# A minibinder against an IS110 family transposase

The surface this minibinder covers on its target, an IS110 family transposase from Actinomycetes, is built mostly from helices. It includes a hydrophobic patch of methionine, isoleucine, leucine and cysteine, along with several arginines and histidines and a helix bearing alanines and aspartates. The binder meets it with four helices in a chain of 81 residues.

Target sequence: MRNQNYAARFPANSSSAESDTSPRKAAQVESVRFLTVARNSAVKARSAALVELQDVLVTAPAHVRDQITARGGHAQATQCAKLRADIIRLDDPAQAAKLTLRSLAKRIHGLDDEIAALDAQLHKLVTQTFPTVVSRLGIGTGHGAQLLITAGQNIDRLGSEAAFARLCGVAPIPVASGKTHRMRLHRGGDRQANRALHMIAVCRLRYDPRTTGYMQRRLAEGLSKKDILRCLKRFIAREVFNDVKTDFGFTWHLRDRPGAGH

Starting binder sequence: MKELLEEAKRKFRIHMKKFRKKGIVDDDTSSFALGMAFILLLMSVIEEDSGGDEIDDEIFFEKFQKIMDSEGFDEFDKENS

A model of the two together, with the target as the first chain:
Amino acid sequence: MRNQNYAARFPANSSSAESDTSPRKAAQVESVRFLTVARNSAVKARSAALVELQDVLVTAPAHVRDQITARGGHAQATQCAKLRADIIRLDDPAQAAKLTLRSLAKRIHGLDDEIAALDAQLHKLVTQTFPTVVSRLGIGTGHGAQLLITAGQNIDRLGSEAAFARLCGVAPIPVASGKTHRMRLHRGGDRQANRALHMIAVCRLRYDPRTTGYMQRRLAEGLSKKDILRCLKRFIAREVFNDVKTDFGFTWHLRDRPGAGH
Amino acid sequence: MKELLEEAKRKFRIHMKKFRKKGIVDDDTSSFALGMAFILLLMSVIEEDSGGDEIDDEIFFEKFQKIMDSEGFDEFDKENS
């Protein structure tokens, strides 16, 4: 069997699934969602502040701009945080620029701290809510939290791992003939969940010899790296789907499986 | 690309310090878990540098792969293995 059973190489912890999502699990997923909203808001605000800092720096008088020698927005923000403006001379554009750059830099650093604090809380909550997933995959914050939110919010109505994979924007695994040449994420998927699957695949390719061996075998069979990554992402989505069902105690054999997924 | 990697290293150090203080990470934490945490931070750094999550996925993954293949990342990875 040249298309090795990659998923069997990472066996799921199979507990008996007995019921639909409990109110406690649903509440925990909603809590993860709320904290993720706050985190995403902070990340967007930090991104905007970094852009604004760069824009002000580019247009600042030369003697202000020349004090900032670092490359990269965050390194520049660190330098900008040390700028000292004469606040009684703010009608001087150089002093206004210094004040503005310092203010943006301090905001960036404050948002960094907020994000770190939210990540710590998210890690704890995600580990409590999705212990099997975290144990297998080691994901808990950022894009990984979004993957788990997507799974947890939809697990009751998804009838198959294929439906979950489509929700995450992962194309079907190619038949052994290699019929599909599409390598990129397609419309209708959760972009953050898809990026999380990509990160898990890349991490396994770097740190897990079994996954490295799978890549080598499929390259020898003539598949491109993009095709192989898509297959890995699809297998990981299957693992996540099954692990979330395990963590939620979901009894899917009691549900009419043909009518559950869209 | 070196700037994005250095920013990810800075954030990683901050997060690990806080996680160790809270007991979430310790000397028994696997290299896989630490590698995943760093890679997720790197993904966030790339998105932020590119104006958020609006960046085209192909461009995003190409930037990410270039950093993952860099000698600077290999050196960082050895330090944290």

Nothing here is measured in an experiment: structures and binding outcomes are all computed predictions. Each candidate is made from, and compared with, the best design so far, called the reference.

## The second helix and the hydrophobic patch

The first candidate carries Glu48→Thr, at the end of the binder's second helix, and is predicted to be damaging. In the starting design, the glutamate forms a salt bridge with the target's Arg46, hydrogen-bonds to His74 and rests against Ser47 and Leu50. Threonine is shorter and uncharged, so losing the partner for that arginine is a plausible cause. The candidate cannot be placed reliably on the target, however, so its contacts are unknown. Glu48 stays.

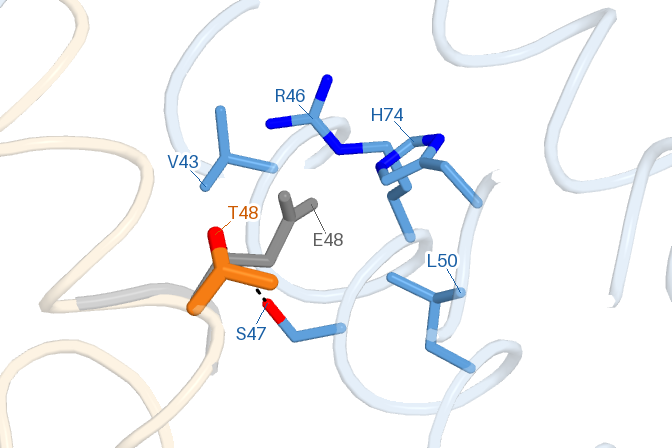
Glu48→Thr near target Arg46, Ser47, Leu50 and His74, with the old side chain in gray, the new one in orange and target residues in blue. Only one of the repeated predictions is pictured each time, with dashes for its possible hydrogen bonds; the discussion ignores those that don't recur across predictions.

Met36→Ser, earlier in the same helix, is also predicted to be damaging. The methionine lies among the target's Ile139, Met199, Ile200 and Cys203, where a long, flexible, nonpolar side chain can adapt to an uneven surface. A small polar serine would probably leave that space unfilled, although this complex too is uncertain. The edit is dropped.

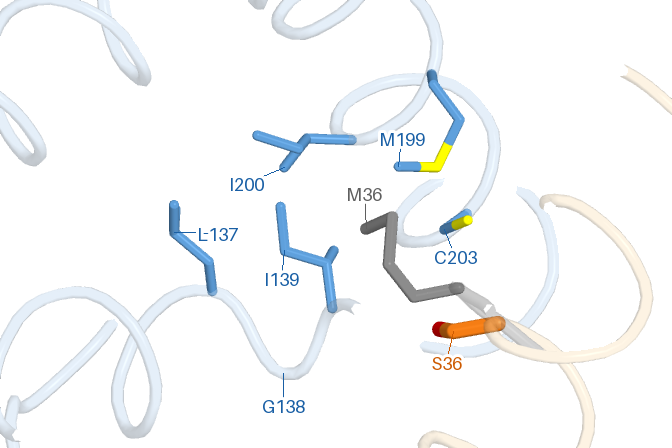
Met36→Ser among target Leu137, Ile139, Met199, Ile200 and Cys203.

One turn along comes Leu40→Ser, an edit predicted to be strongly advantageous. Leucine leans on the target's Met199, whereas serine only grazes that residue and the nearby Thr141, Gly142 and His143. Elsewhere, binder His15 gains a hydrogen bond to target Asp119, and binder Ile55 loses a backbone hydrogen bond to target Arg195.

These contacts do not readily explain so large a gain. One reading is that leucine crowds the polar edge of the hydrophobic patch, and a smaller residue lets the binder settle better. This candidate becomes the reference, and Ser40 is carried forward.

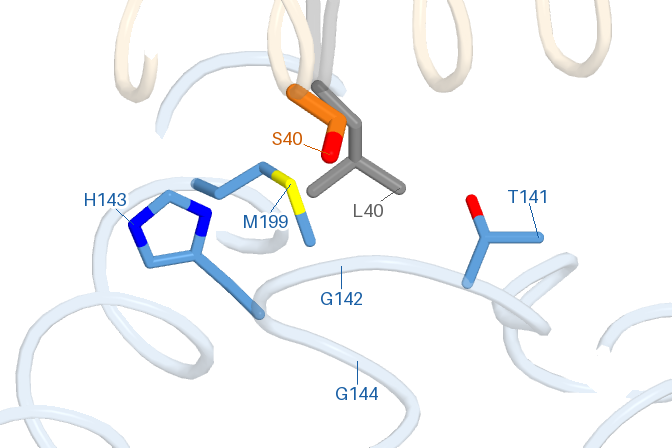
Leu40→Ser beside target Thr141, Gly142, His143 and Met199.

Next door, Ile39→Arg is predicted to be severely damaging. Isoleucine covers the target's Met199 and Cys203; arginine keeps the cysteine contact but brings a positive charge close to target Arg206. That residue in turn loses its backbone hydrogen bond with binder Met68, its contact with binder Phe73 and its salt bridge with binder Asp74. Repulsion at one position seems to unsettle a whole neighboring network. The reference keeps Ile39.

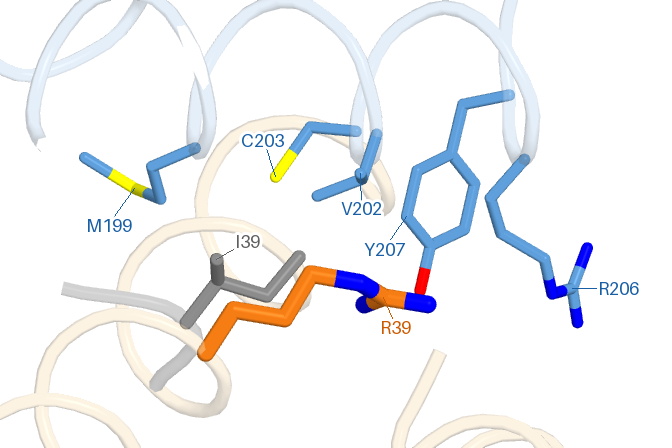
Ile39→Arg with target Met199, Cys203, Arg206 and Tyr207.

## The flanking helices

The next candidate pairs Phe19→Leu in the first helix with Phe32→Leu in the second, and the combination is predicted to be highly damaging. Binder Phe19 lies against target Asp119 and Ala120, while its replacement finds no lasting contact. At binder position 32, leucine still reaches the target's Cys203 and Tyr207 but no longer Leu137 or Arg204. Binder His15 also comes away from target Ala116 and Asp119.

Leucine preserves hydrophobicity without the reach or flat face of an aromatic ring, which may be the trouble. The loss cannot be assigned to either edit alone, and neither is kept.

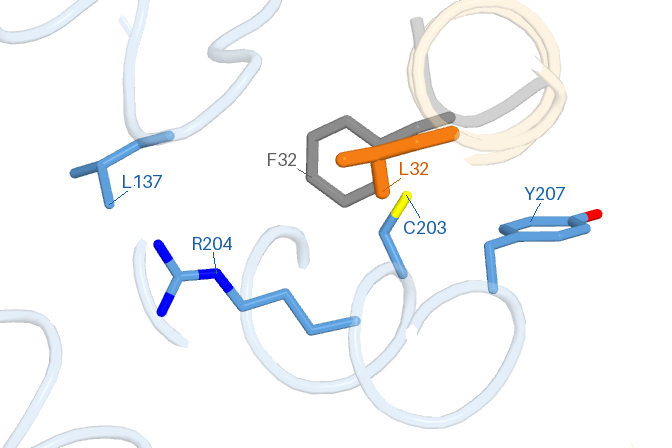
Phe32→Leu with target Leu137, Cys203, Arg204 and Tyr207.

In the fourth helix, Asp77→Leu is predicted to be very damaging. Aspartate makes a salt bridge to the target's Arg206 and a hydrogen bond to Tyr207. Leucine can form neither and merely brushes the tyrosine. Binder Ser40 and Met68 pick up contacts with target Thr141 and Arg206, respectively, while binder Met36 loses target Ile139. The site appears to need the carboxylate's polar interactions, and Asp77 remains.

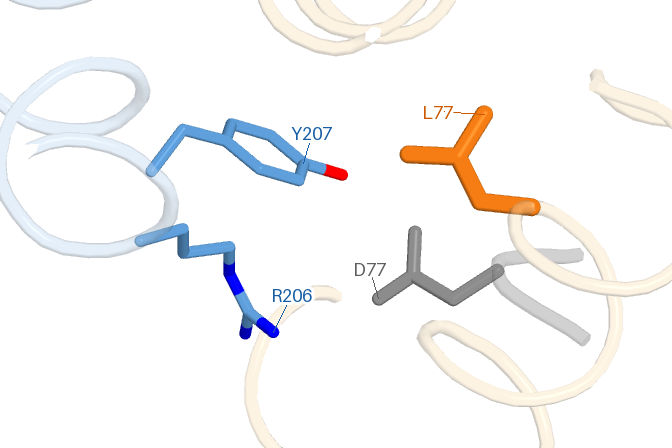
Asp77→Leu next to target Arg206 and Tyr207.

Ile14→Tyr in the first helix arrives together with Phe73→Ala in the fourth, and the predicted effect is severely damaging. Where isoleucine only skims the target's Asp112 and Ala116, tyrosine hydrogen-bonds to Asp113. Alanine removes the ring that lies against target Arg206, and a backbone hydrogen bond appears there instead.

Other contacts shift as well: binder Glu3 gains a salt bridge to target Arg71, while binder His15 and Asp53 lose hydrogen bonds to target Asp119 and Arg191, respectively. The missing ring may outweigh the new polar contacts, but this candidate cannot separate the two edits. Both are discarded.

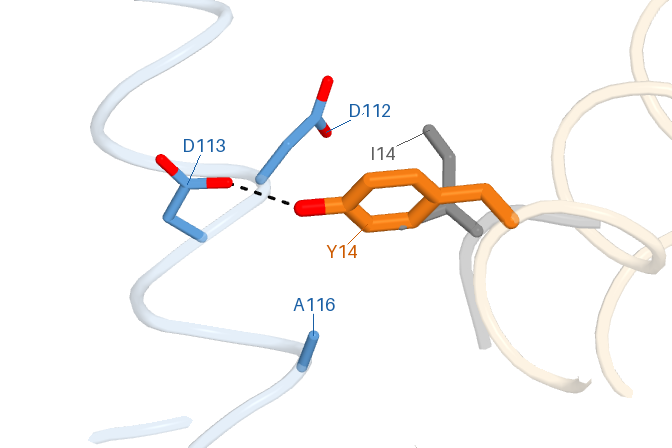
Ile14→Tyr facing target Asp112, Asp113 and Ala116.

## The charged rim and the first loop

Back at the end of the second helix, Glu48→Met is predicted to be damaging. Methionine lies along the target's Val43 and Arg46, trading the glutamate's salt bridge for nonpolar contact, and binder His15 sits less closely against target Asp119. As with threonine, the missing negative charge is a likely cause, so the reference is unchanged.

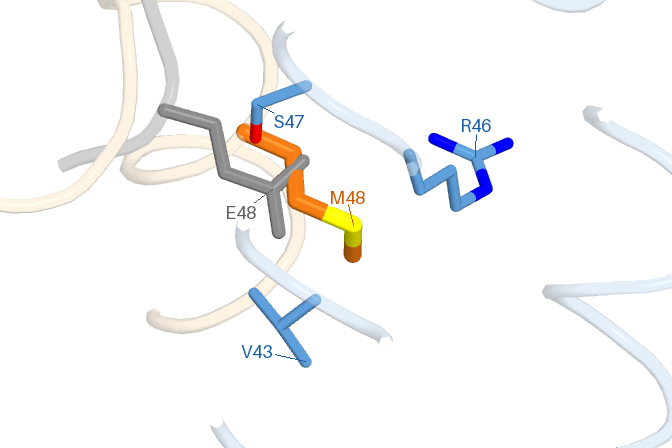
Glu48→Met beside target Val43, Arg46 and Ser47.

The prediction for Ile24→Lys, in the loop after the first helix, is damaging too. Isoleucine nestles against the target's Ala120, His123 and Lys124, whereas lysine makes no consistent contact. Hydrogen bonds from binder Glu7 to target His74 and from binder His15 to target Asp119 also disappear. A compact hydrophobic residue probably secures this end of the helix, a job poorly suited to a positive charge near a target lysine. Ile24 is retained.

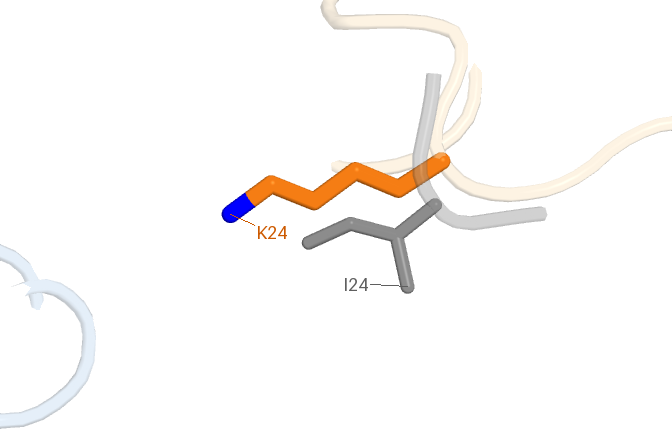
Ile24→Lys, with the old binder laid onto the new pose and no target residue close enough to be drawn.

Glu47→Asp shortens a second-helix side chain by one carbon and is predicted to be tolerated, with no clear change. The salt bridge to target Arg195 survives, though the hydrogen bonds to target His143 and Gln192 do not. Binder Asp53 gains a salt bridge to target Arg191, and contact with target Ile139 passes from binder Met36 to Phe19 and Ala33. Charge may matter more than reach here, or the gains may offset the losses. The reference keeps its glutamate.

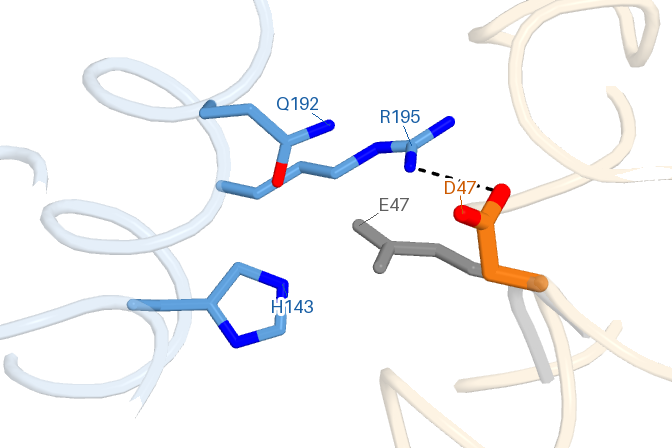
Glu47→Asp with target His143, Gln192 and Arg195.

On the third helix, Phe61→Arg is predicted to be neutral. The ring rests on the target's Arg195 and His198. Arginine maintains the histidine contact and hydrogen-bonds to target Asn194, at the price of approaching the positive target Lys233. Binder Ile55 also recovers its backbone hydrogen bond to target Arg195. The favorable and unfavorable changes seem to cancel, and the edit is not adopted.

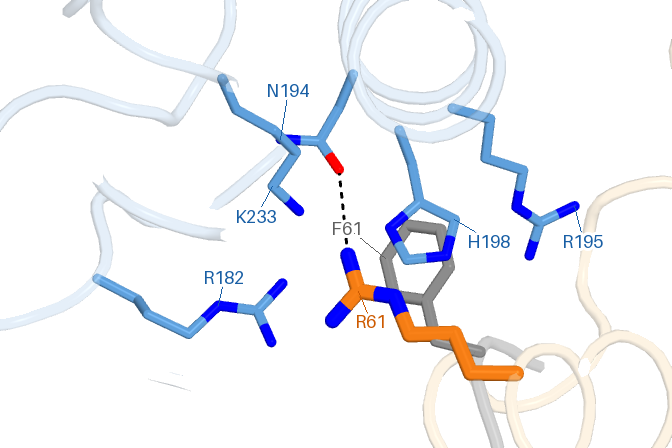
Phe61→Arg among target Asn194, Arg195, His198 and Lys233.

Another candidate carries Glu48→Ile, which is predicted to be damaging. Isoleucine touches target Arg46 but cannot pair with its charge, and binder Glu7 and His15 lose their hydrogen bonds to target His74 and Asp119. A small polar residue, a flexible hydrophobic one and a branched hydrophobic one all fall short here, which points to the salt bridge as the useful feature. Glu48 again stays.

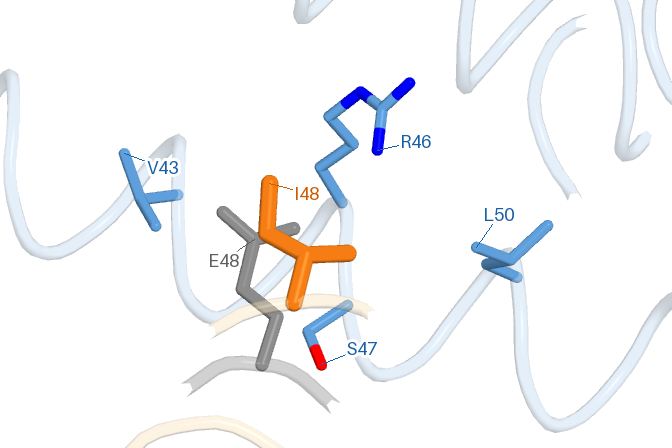
Glu48→Ile near target Val43, Arg46, Ser47 and Leu50.

## Around the target's Arg195 and Arg206

With Phe60→Met in the third helix, the prediction is of a tolerated edit that changes little. Both side chains lie against target Arg195, suggesting that a sizable nonpolar group serves whether or not it is aromatic. Among the shifts elsewhere, binder Phe19 replaces Met36 against target Ile139, and binder Ile39 loses target Met199. With no net gain, Phe60 remains.

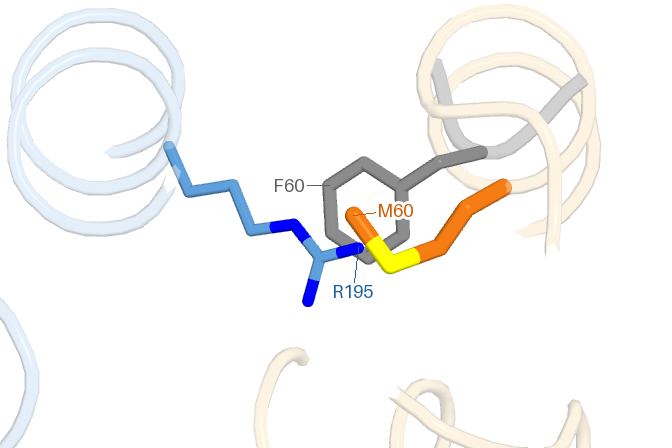
Phe60→Met against target Arg195.

Phe73→Glu, in the fourth helix, is predicted to be strongly damaging. Phenylalanine lies against target Arg206, and although an acid might seem a natural partner for arginine, the candidate has no trustworthy binding geometry from which to read new contacts. An aromatic face offers arginine a broad surface, and potentially a cation–π interaction, that glutamate cannot. That explanation also fits the earlier paired edit that put alanine here. Phe73 is kept.

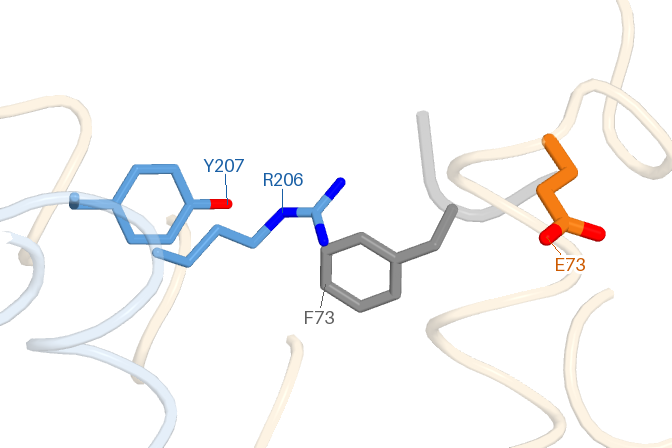
Phe73→Glu near target Arg206 and Tyr207, with the variant laid onto the earlier design's pose.

## The edges of the interface

Near the end of the first helix, Lys22→Asn is predicted to be advantageous. Lysine makes only glancing contact with the target's Ala120 and Gln121; asparagine does the same and also brushes target Lys124. The other change, binder Glu7 approaching the similarly charged target Asp112, hardly looks helpful, so the contacts leave the gain unexplained. Removing a positive charge near the target lysine may contribute. Asn22 joins Ser40 in the new reference.

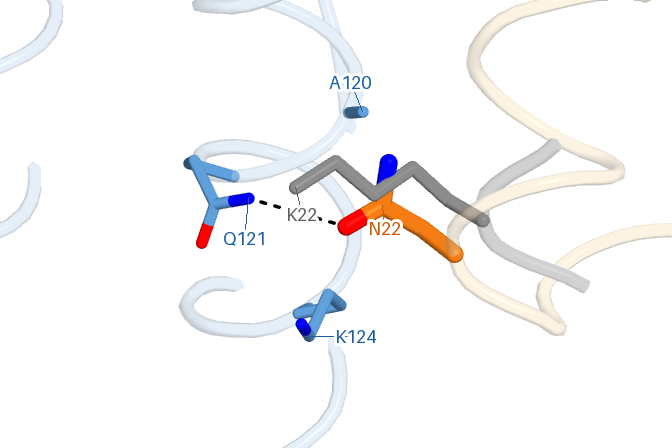
Lys22→Asn beside target Ala120, Gln121 and Lys124.

Phe64→Leu in the third helix and Ser81→Ile at the binder's C terminus are together predicted to be advantageous. Phenylalanine contacts the target's His198 and Val202, while leucine just reaches the histidine. The terminal serine has no stable partner, but isoleucine settles against target Tyr207.

Binder Ser31 also meets that tyrosine, binder Phe19 reaches target Ile139, and binder Ser40 now hydrogen-bonds to target His143, though binder Glu47 lies less closely along target Arg195. The benefit could come from covering the tyrosine, from making room at position 64, or from both. The two edits enter the reference together.

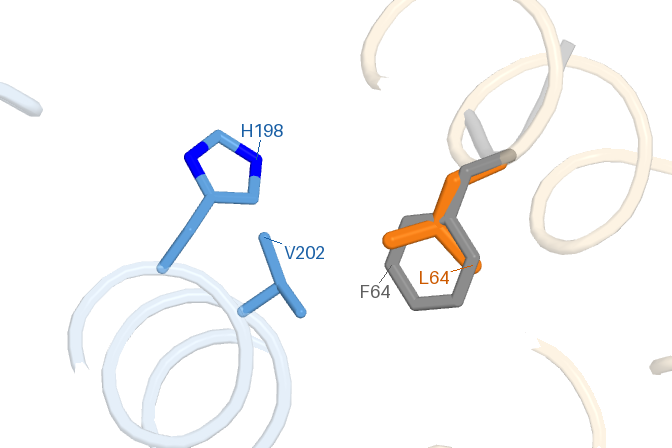
Phe64→Leu with target His198 and Val202.

Lys21→Glu reverses a charge on the first helix and is predicted to be tolerated, with no real benefit. Neither side chain holds a contact with the target, which probably explains the indifference. The neighboring binder Asn22 gains a contact with target Ala120 and a hydrogen bond to Gln121, but the edit is not carried forward.

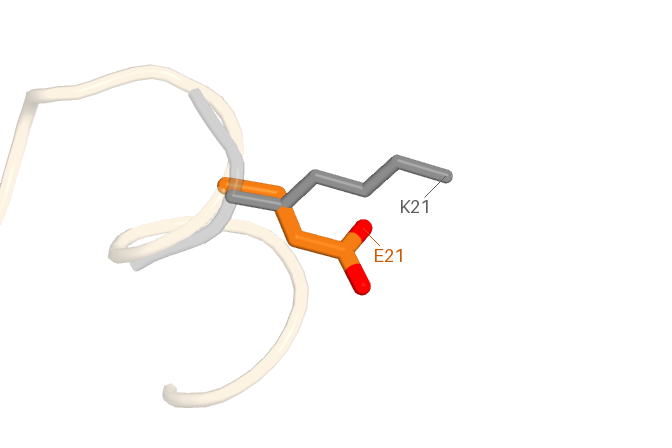
Lys21→Glu, with no target residue close enough to be drawn.

## The interface as a whole

The best design overall carries Lys22→Asn, Leu40→Ser, Phe64→Leu and Ser81→Ile. It is predicted to be far better than the start, and its interface is modelled with confidence.

Final binder sequence: MKELLEEAKRKFRIHMKKFRKNGIVDDDTSSFALGMAFISLLMSVIEEDSGGDEIDDEIFFEKLQKIMDSEGFDEFDKENI

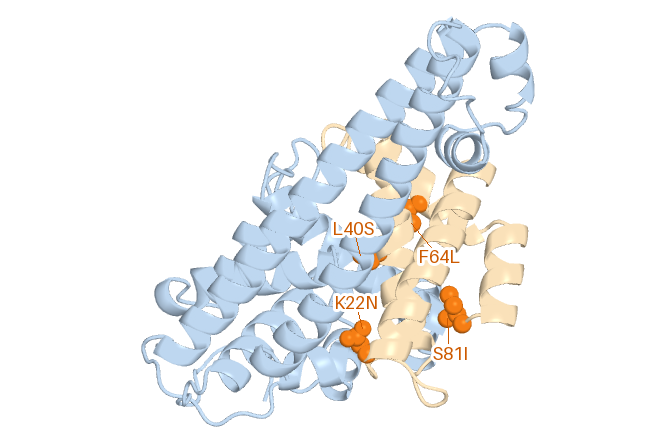
The whole final complex, with the target in pale blue, the binder in pale orange and the side chains that differ from the start as orange spheres.

The predictions favor a binder that covers the target's patch around Met199 and Cys203 with nonpolar side chains, Met36 and Ile39, and has a small polar residue at position 40, beside target His143. On one flank, they favor meeting target Arg206 and Tyr207 with an aromatic ring at binder position 73 and an acid at 77. On the other, they favor hydrophobic Ile24 and neutral Asn22 near target Lys124. Binder Phe19 and Phe32 are supported as a pair, as are Leu64 and Ile81.

At the rim, the modelled preference is for glutamate at binder position 48, opposite target Arg46, while either acid serves at position 47. Binder positions 21, 60 and 61 each accept the replacement tried. The changes to avoid, by these predictions, are a positive charge at binder position 24 or 39, a small polar residue at 36, the loss of the ring at 73, and a hydrophobic side chain in place of the salt-bridging acid at 48 or 77.